# Shaping a minibinder against RimM

The surface of bacterial ribosome maturation factor RimM poses a mixed chemical problem. Aliphatic and aromatic side chains lie among charged residues and backbone polar groups, so a binder must cover nonpolar surface while replacing the hydrogen bonds that buried polar atoms would otherwise make with water.

Target sequence: MDADDNIFFAIGRIVKTHGIRGEVQAYSYSDINYFFDYKDVFVQDKYGDKVPHRLVTARVKKGRSVILTLEGVVDLTQAGSLVNTEIFLDRSKLSPLTEGEYYWHEIEGLSVVSVGGERLGVLSGVLATGAHDVYIVKGEKGEILVPAVEQIVKTIDPEKGLMLVDLPLGLIELNAL

Starting minibinder, 63 residues: QNYAYSRLSPNKSSGPGIEISELSEITKEKWLFLLEYALEKNGSKYTEEQIKAIKDIIEELKQ

Predicted structure:
Amino acid sequence: MDADDNIFFAIGRIVKTHGIRGEVQAYSYSDINYFFDYKDVFVQDKYGDKVPHRLVTARVKKGRSVILTLEGVVDLTQAGSLVNTEIFLDRSKLSPLTEGEYYWHEIEGLSVVSVGGERLGVLSGVLATGAHDVYIVKGEKGEILVPAVEQIVKTIDPEKGLMLVDLPLGLIELNAL
Amino acid sequence: QNYAYSRLSPNKSSGPGIEISELSEITKEKWLFLLEYALEKNGSKYTEEQIKAIKDIIEELKQ
């Protein structure tokens, strides 16, 4: 385990530049209010080091996309150098989890099983939408999309390594071969 | 190395995700086809809530 994994939590990723005056568009991994509530974040530099940055402004673009101004990032070249980097918080600044909330490392890699007993695959990612998140499950036949709602995701049990979903037939047909 | 946040909530996302704008057009078309096919073939077997969730995702994938 890297020592940085015990100190820093990734809260988002810079996905592209915004405008010509140094703003960036970021995807928030969780509640976008983190970007409004915290004044100091860390962003990886070109050497891979986590560098503190003050959040000067933050505003919602759509869903979990936010437009950020970071202190010291004032033009397109500087903003462009940050694209595809992650934004981190100090561990001490994390909000407590509420019921139904999990850290990604607790659920990444869970075995996803249907209520009918079929093993669908392994939880590998999340697609962010404005309405509902979608879990991406890597199965033997391809990717399976699982809407992250109570009517479909019935149980998340990190201790057993299991996610139980009520996803009848139609969202499994991804075999491109 | 990285910790990510994950929440199970109707209108909140979790973890290191992919934003819809990051998807290729080919991937969007593939997932739209699968979701629409699922509704057409099996929609009568889904609850109204499941259908709504799927339709909401379809709308987001279309932009």

All structures and outcomes here come from computation, with no experimental measurement. Each variant is made from the working design, the best so far, and compared with it. Substitutions always refer to the binder.

## 1. Leu8→Glu + Glu22→Arg

Computed binding goes down with these two loop substitutions. One puts a charge in place of a hydrophobic side chain, and the other reverses a charge. Neither the start nor the variant is placed reliably on RimM, so contacts cannot explain the loss.

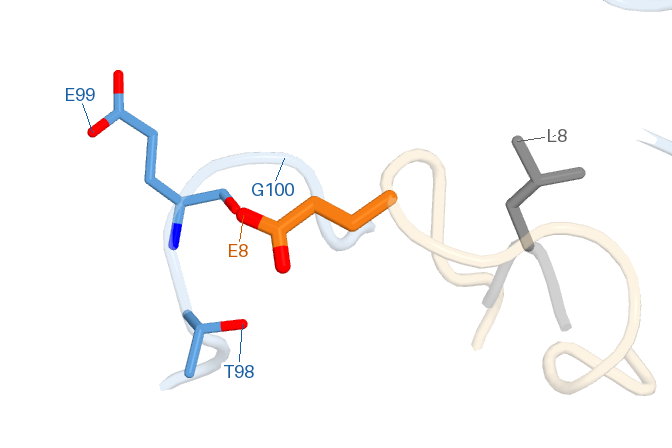
Leu8→Glu, with the old binder overlaid on the new pose, shows the old side chain in gray, the new in orange and target Thr98, Glu99 and Gly100 in blue. Each close-up shows one of several predicted models, with close polar atoms joined by dashes; the text counts only contacts that most of the models share.

## 2. Asn42→Tyr + Gln50→Tyr

Computed binding stays about level. Each helix trades an amide for an aromatic ring, but the binding mode remains uncertain. The start is still the working design.

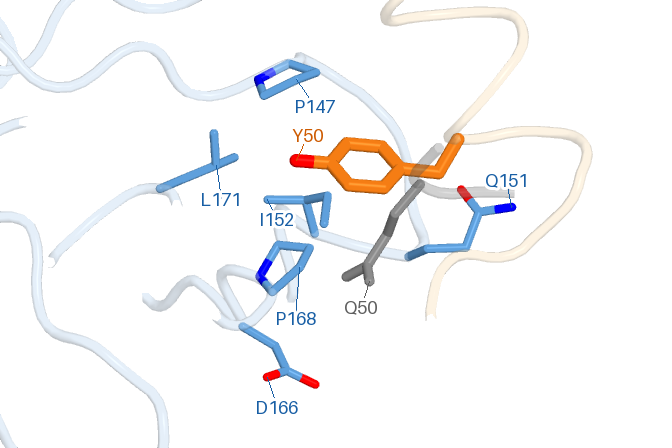
Gln50→Tyr with target Gln151, Ile152, Asp166 and Pro168.

## 3. Pro10→Tyr + Lys30→Glu

This pair sends computed binding down. It removes a loop proline and reverses a charge in the first helix, but without a dependable pose the cause stays open.

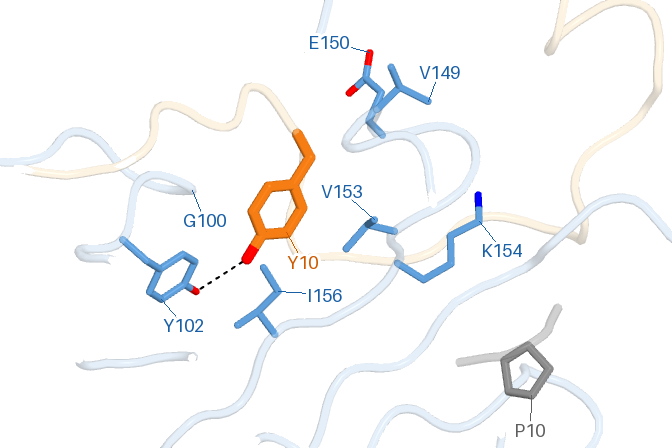
Pro10→Tyr, overlaid near target Tyr102, Val149 and Val153.

## 4. Leu35→Tyr + Gln50→Tyr

Computed binding goes up, and both substitutions enter the working design, which now has a well-defined pose. Binder Tyr35 hydrogen-bonds to the backbone of target Leu145 and rests against Pro147, Pro168 and Leu171. Binder Tyr50 meets target Gln151, Ile152 and Pro168 and bonds to the Asp166 backbone.

Tyrosine plausibly suits this patch because its ring covers nonpolar surface while its hydroxyl reaches the backbone. Tyr50 brings no gain in variant 2, which suggests a role for Tyr35, though neither is tested alone.

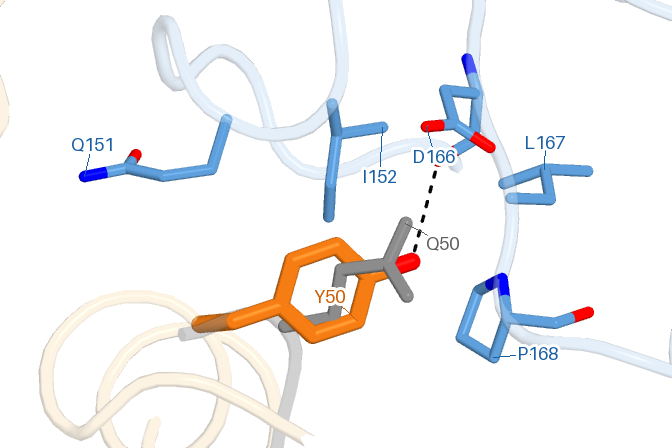
Gln50→Tyr beside target Gln151, Ile152, Asp166 and Pro168.

## 5. Asn2→Glu + Lys30→Glu

Computed binding goes down sharply, and the pose becomes uncertain. In the working design, binder Asn2 touches target Phe9 and hydrogen-bonds to the backbones of Asp5 and Ala10, while binder Lys30 bonds to target Asn175. A charged glutamate side chain cannot donate hydrogen bonds and may be repelled by this acidic target. Either substitution could be responsible.

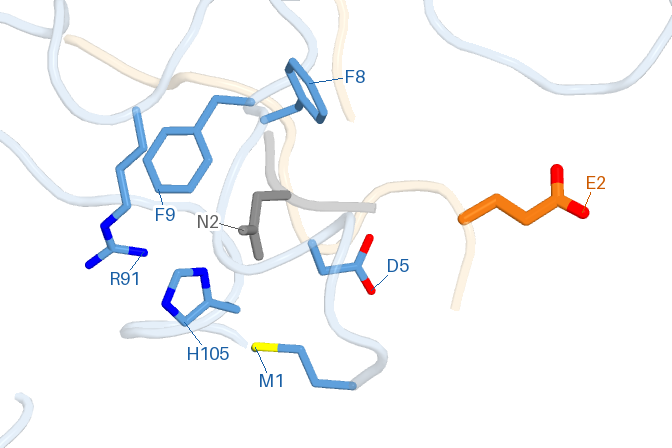
Asn2→Glu, overlaid on the earlier pose near target Asp5, Phe9 and Arg91.

## 6. Ala4→Pro + Ile26→Glu

Computed binding goes up by a large margin, and both substitutions are kept. Binder Ala4 shares a backbone hydrogen bond with target Ala10, whereas Pro4, in a shifted pose, lies against target Tyr103 and Trp104. Proline stiffens a loop and often pairs well with aromatic rings.

Binder position 26 makes no lasting contact before or after, though glutamate may suit an exposed helix position. Elsewhere, binder Thr47 gains hydrogen bonds to target Gln151, so the benefit may be spread across the interface.

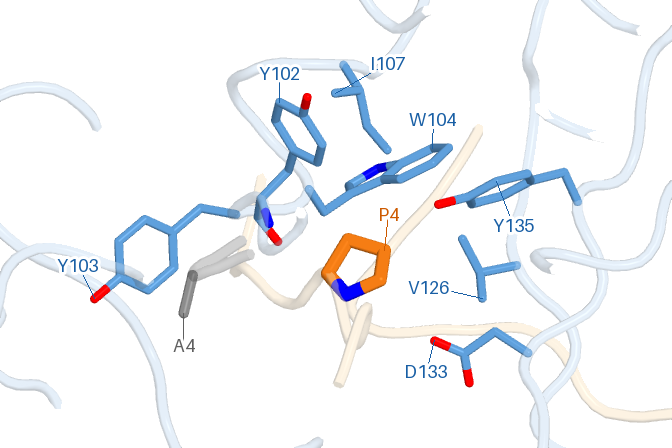
Ala4→Pro, overlaid near target Tyr102, Tyr103 and Trp104.

## 7. Trp31→Tyr + Tyr50→Gln

Here computed binding goes down steeply. Binder Trp31 bonds to the backbone of target Glu143 and covers Ile144, Leu145 and Asn175. The smaller tyrosine still bonds to Glu143 but covers only Leu145.

Binder Gln50 keeps target Ile152 and reaches Pro168 and the Asp166 backbone, but gives up the tyrosine's contacts with Pro147, Val149 and Gln151. The pose shifts, and lost aromatic surface is a likely cost.

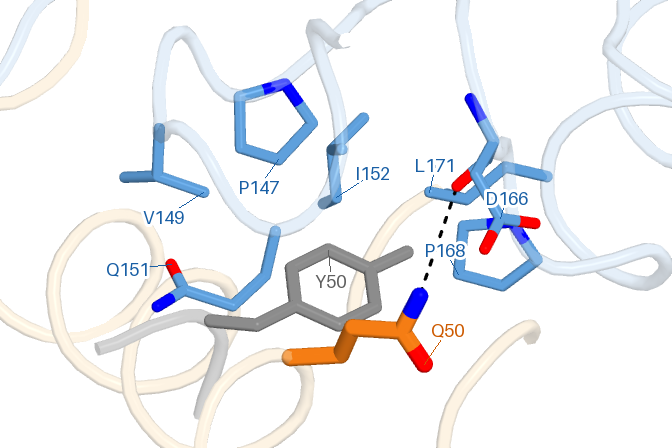
Tyr50→Gln among target Pro147, Val149, Ile152 and Pro168.

## 8. Pro4→Tyr + Leu23→Met

Computed binding goes far down, leaving no trustworthy pose. The variant replaces both the proline lying against target Tyr103 and Trp104 and a leucine that only grazes target Ile136 and Leu145. Added flexibility might contribute, but the two effects cannot be separated.

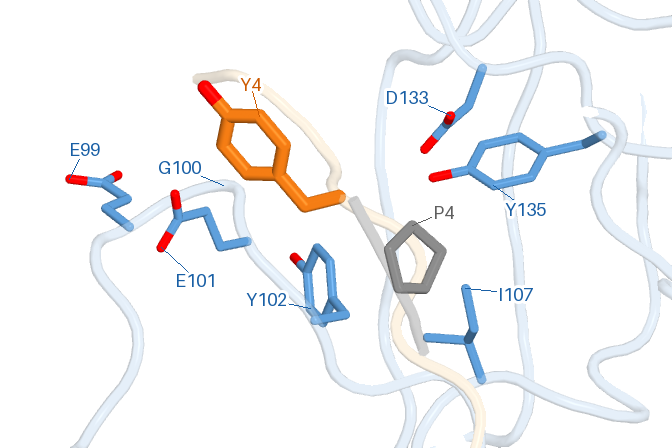
Pro4→Tyr, overlaid on the earlier pose near target Tyr102, Ile107 and Tyr135.

## 9. Ser9→Thr + Leu61→Gly

These substitutions drive computed binding down heavily, and the binder loses its defined placement. Binder Ser9 has no stable partner, whereas Leu61 leans on target Leu145. Glycine removes that side chain and tends to destabilize helices, making it the likelier, though unproven, cause.

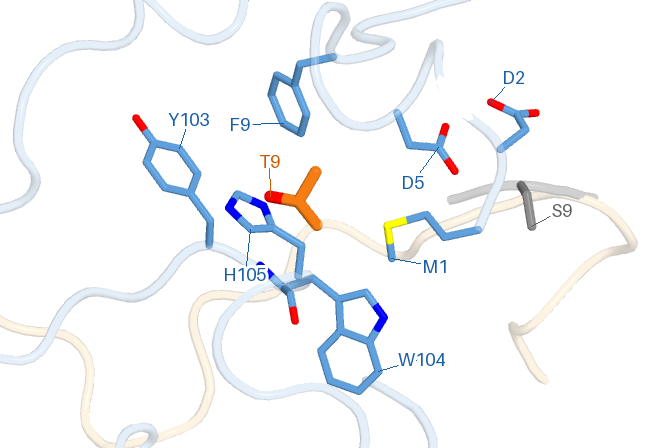
Ser9→Thr, overlaid on the earlier pose near target Phe9, Tyr103 and Trp104.

## 10. Leu8→Ala + Ser13→Lys

Computed binding hardly changes, so neither substitution is kept. Like the leucine before it, binder Ala8 touches target Trp104, and it adds Ile107 and a backbone bond with Tyr102. Binder Lys13, replacing an unengaged serine, forms a salt bridge with target Asp133 and bonds to the Thr129 backbone. The shifted pose separates binder Thr47 from target Gln151, perhaps offsetting these gains.

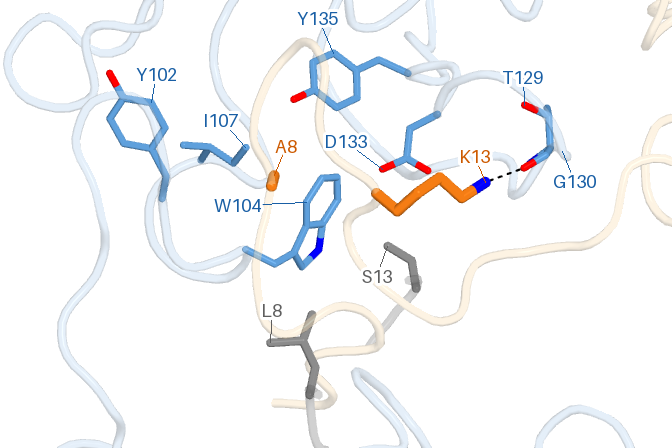
Leu8→Ala + Ser13→Lys, overlaid near target Tyr102, Trp104, Thr129 and Asp133.

## 11. Ser14→His + Tyr46→Met

Computed binding goes down a long way. Local changes explain little: binder His14 just brushes target Ala10, where serine has no regular contact, and Met46 retains the tyrosine's contact with target Pro168. The cost may lie in the altered pose, in which the second helix loses contacts with target His132, Leu145 and Val149.

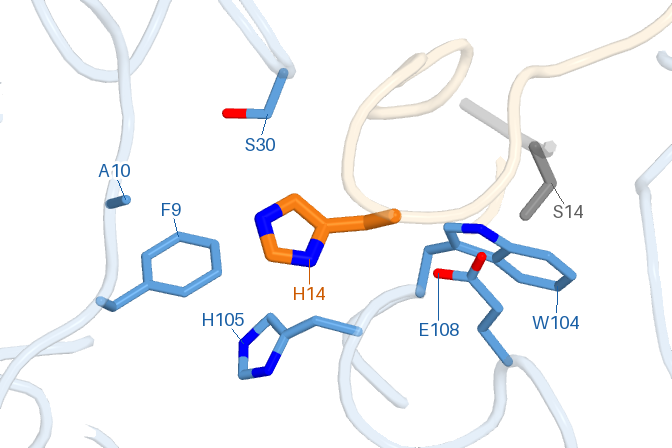
Ser14→His, overlaid near target Phe9, Ala10 and Ser30.

## 12. Ser6→Asn + Glu49→Lys

With this pair, computed binding goes down greatly. Binder Ser6 has no persistent contact, and Asn6 only skims the target around Trp104 and Tyr135. Binder Glu49 lies against target His132 and Val149, while Lys49 meets Gln151 instead. The pose moves and binder Thr47 loses its bonds to target Gln151, which may account for part of the drop.

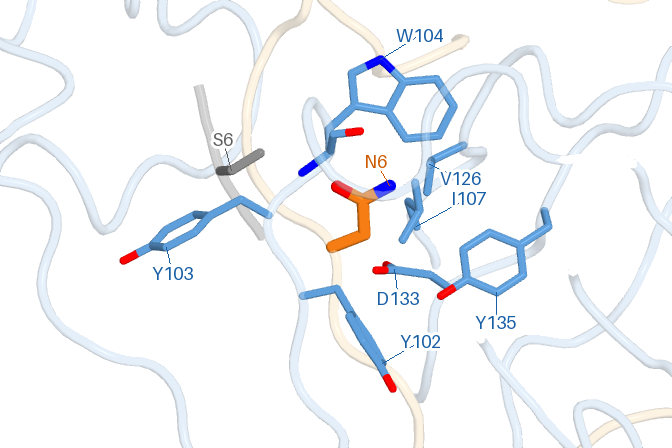
Ser6→Asn, overlaid near target Trp104, Val126 and Tyr135.

## 13. Pro4→Tyr + Ile18→Phe

Computed binding is essentially unchanged, and the working design stands. Binder Tyr4 keeps target Tyr103 and exchanges Trp104 for Phe9 and Leu97. Binder Phe18 still covers target Leu127 and Ile136, but touches Val126 without the isoleucine's backbone hydrogen bond. Tyr4 is tolerated here, so the loss in variant 8 probably involves Met23 or that particular combination.

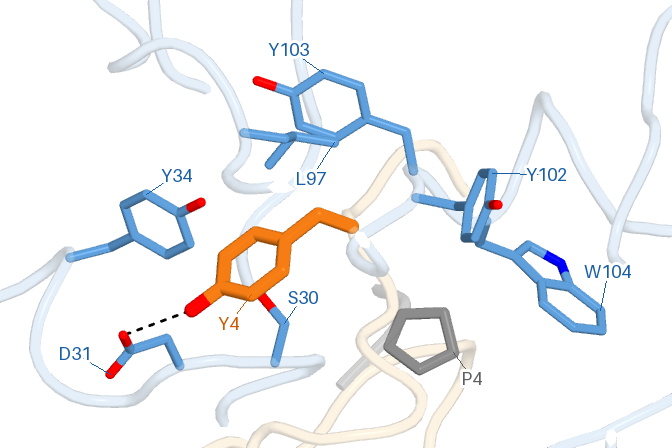
Pro4→Tyr with target Leu97, Tyr103 and Trp104.

## 14. Leu23→Phe + Tyr50→Leu

Computed binding goes down. Binder Phe23 turns a glancing contact into packing against target Ile136 and Glu143, while Leu50 keeps the tyrosine's neighbors and adds target Leu171. However, the pose shifts, breaking the hydrogen bonds from binder Thr27 to target Glu143 and from binder Lys30 to target Asn175. The added packing apparently fails to compensate.

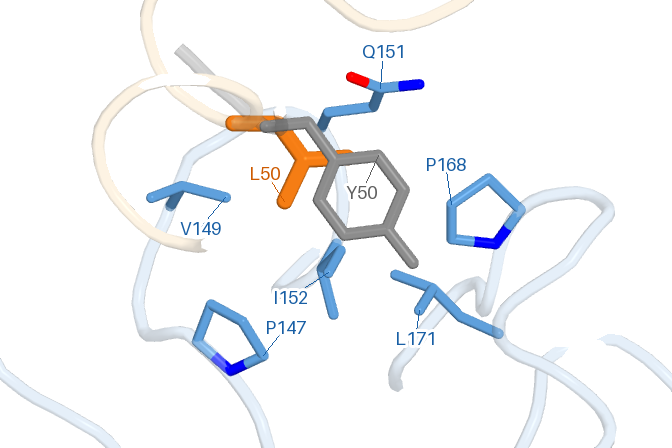
Tyr50→Leu among target Pro147, Val149, Ile152 and Leu171.

## 15. Ile18→Leu + Ile20→Val

These conservative substitutions take computed binding down sharply. Binder Leu18 keeps the backbone bond with target Val126 and the contact with Ile136, but loses Leu127. Binder Val20 still touches that leucine with a smaller side chain. Poorer coverage of target Leu127 and a shifted pose may contribute, though the contacts hardly explain so large a loss.

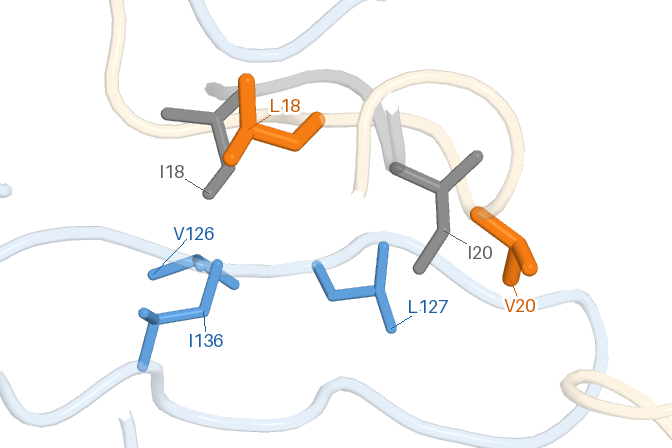
Ile18→Leu + Ile20→Val beside target Val126, Leu127 and Ile136.

## 16. Leu8→Ile + Pro10→Leu

Computed binding goes up, and both substitutions join the working design. Binder Pro10 has no consistent partner, but in the new pose Leu10 settles among target Tyr135, Ala148, Val149, Glu150, Val153 and Ile156. Binder Ile8 keeps target Trp104 and adds Ile107, Tyr135 and a backbone bond with Tyr102.

Ala8 makes similar contacts in variant 10 without a net gain. That points toward Leu10 and its largely hydrophobic site, although no variant isolates it.

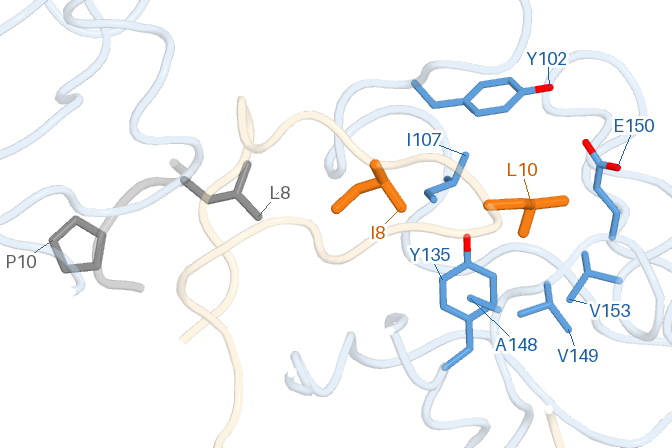
Leu8→Ile + Pro10→Leu, overlaid near target Ile107, Tyr135, Val149 and Val153.

## 17. Tyr37→Glu + Glu60→Asp

Computed binding holds roughly steady, and the pair is not carried forward. Binder Glu37 gives up the tyrosine's contact with target Leu174. Binder Asp60 stays against target Thr129 and adds a hydrogen bond to it. The effects may cancel, or both may be small.

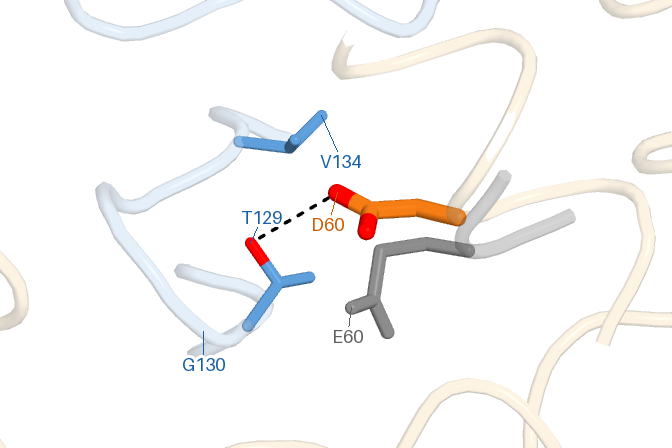
Glu60→Asp with target Thr129, Gly130 and Val134.

## 18. Ser13→Pro + Asn42→Tyr

Computed binding remains about the same, leaving the working design in place. Binder Pro13 trades the serine's bond to the target Thr129 backbone for contact with Ala131, and neighboring binder Lys12 loses its backbone bond with target Asp133. Binder Asn42 scarcely reaches target Leu169, and Tyr42 finds no lasting partner, suggesting a peripheral position.

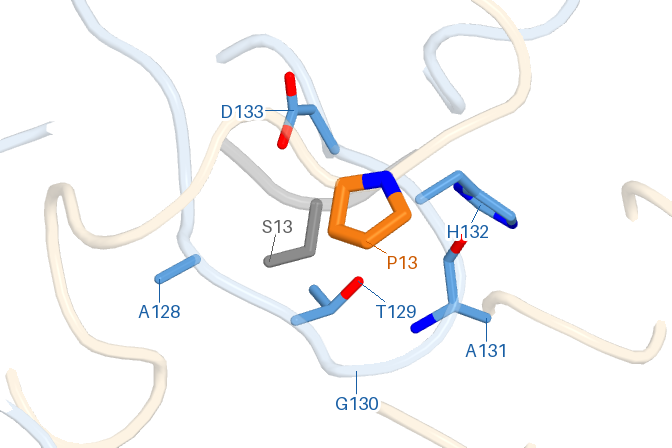
Ser13→Pro beside target Thr129, Ala131 and Asp133.

## What RimM wants from a binder

The best design overall is variant 16, whose computed binding is far above that of the start. It carries Ala4→Pro + Leu8→Ile + Pro10→Leu + Ile26→Glu + Leu35→Tyr + Gln50→Tyr.

Final sequence: QNYPYSRISLNKSSGPGIEISELSEETKEKWLFLYEYALEKNGSKYTEEYIKAIKDIIEELKQ

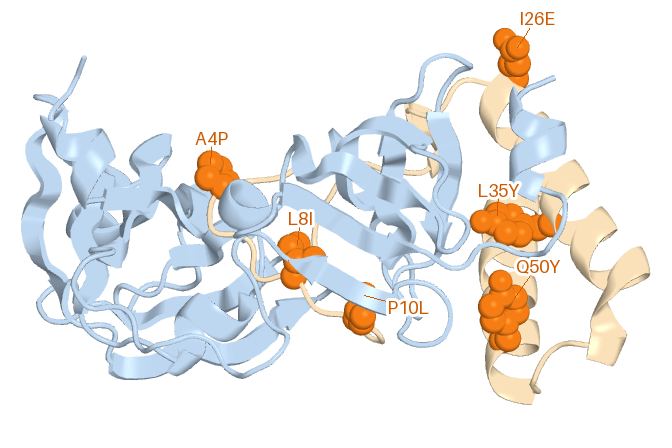
The final complex, with the target in pale blue, the binder in pale orange and side chains that differ from the start as orange spheres.

On the binder's helices, the predictions favor aromatic side chains that also donate hydrogen bonds. Trp31, Tyr35 and Tyr50 cover the surface around target Leu145, Ile152, Pro168 and Leu171 while bonding to the target backbone. Beside them, binder Thr27 and Lys30 supply polar partners for target Glu143 and Asn175.

In the binder's long N-terminal loop, the predictions favor proline at position 4, near target Trp104 and His105, although tyrosine can be tolerated. They also favor aliphatic side chains at binder positions 8 and 10, around target Tyr135, and isoleucines at 18 and 20, over target Leu127. Binder positions 13, 37, 42 and 60 appear more permissive.

Because the substitutions come in pairs, the cautions are tentative. The predictions disfavor glutamate at binder position 30, glycine at 61, smaller side chains at 31 and 50, and even conservative replacement of the isoleucine pair. A new contact is best judged together with whatever a shifted pose gives up elsewhere.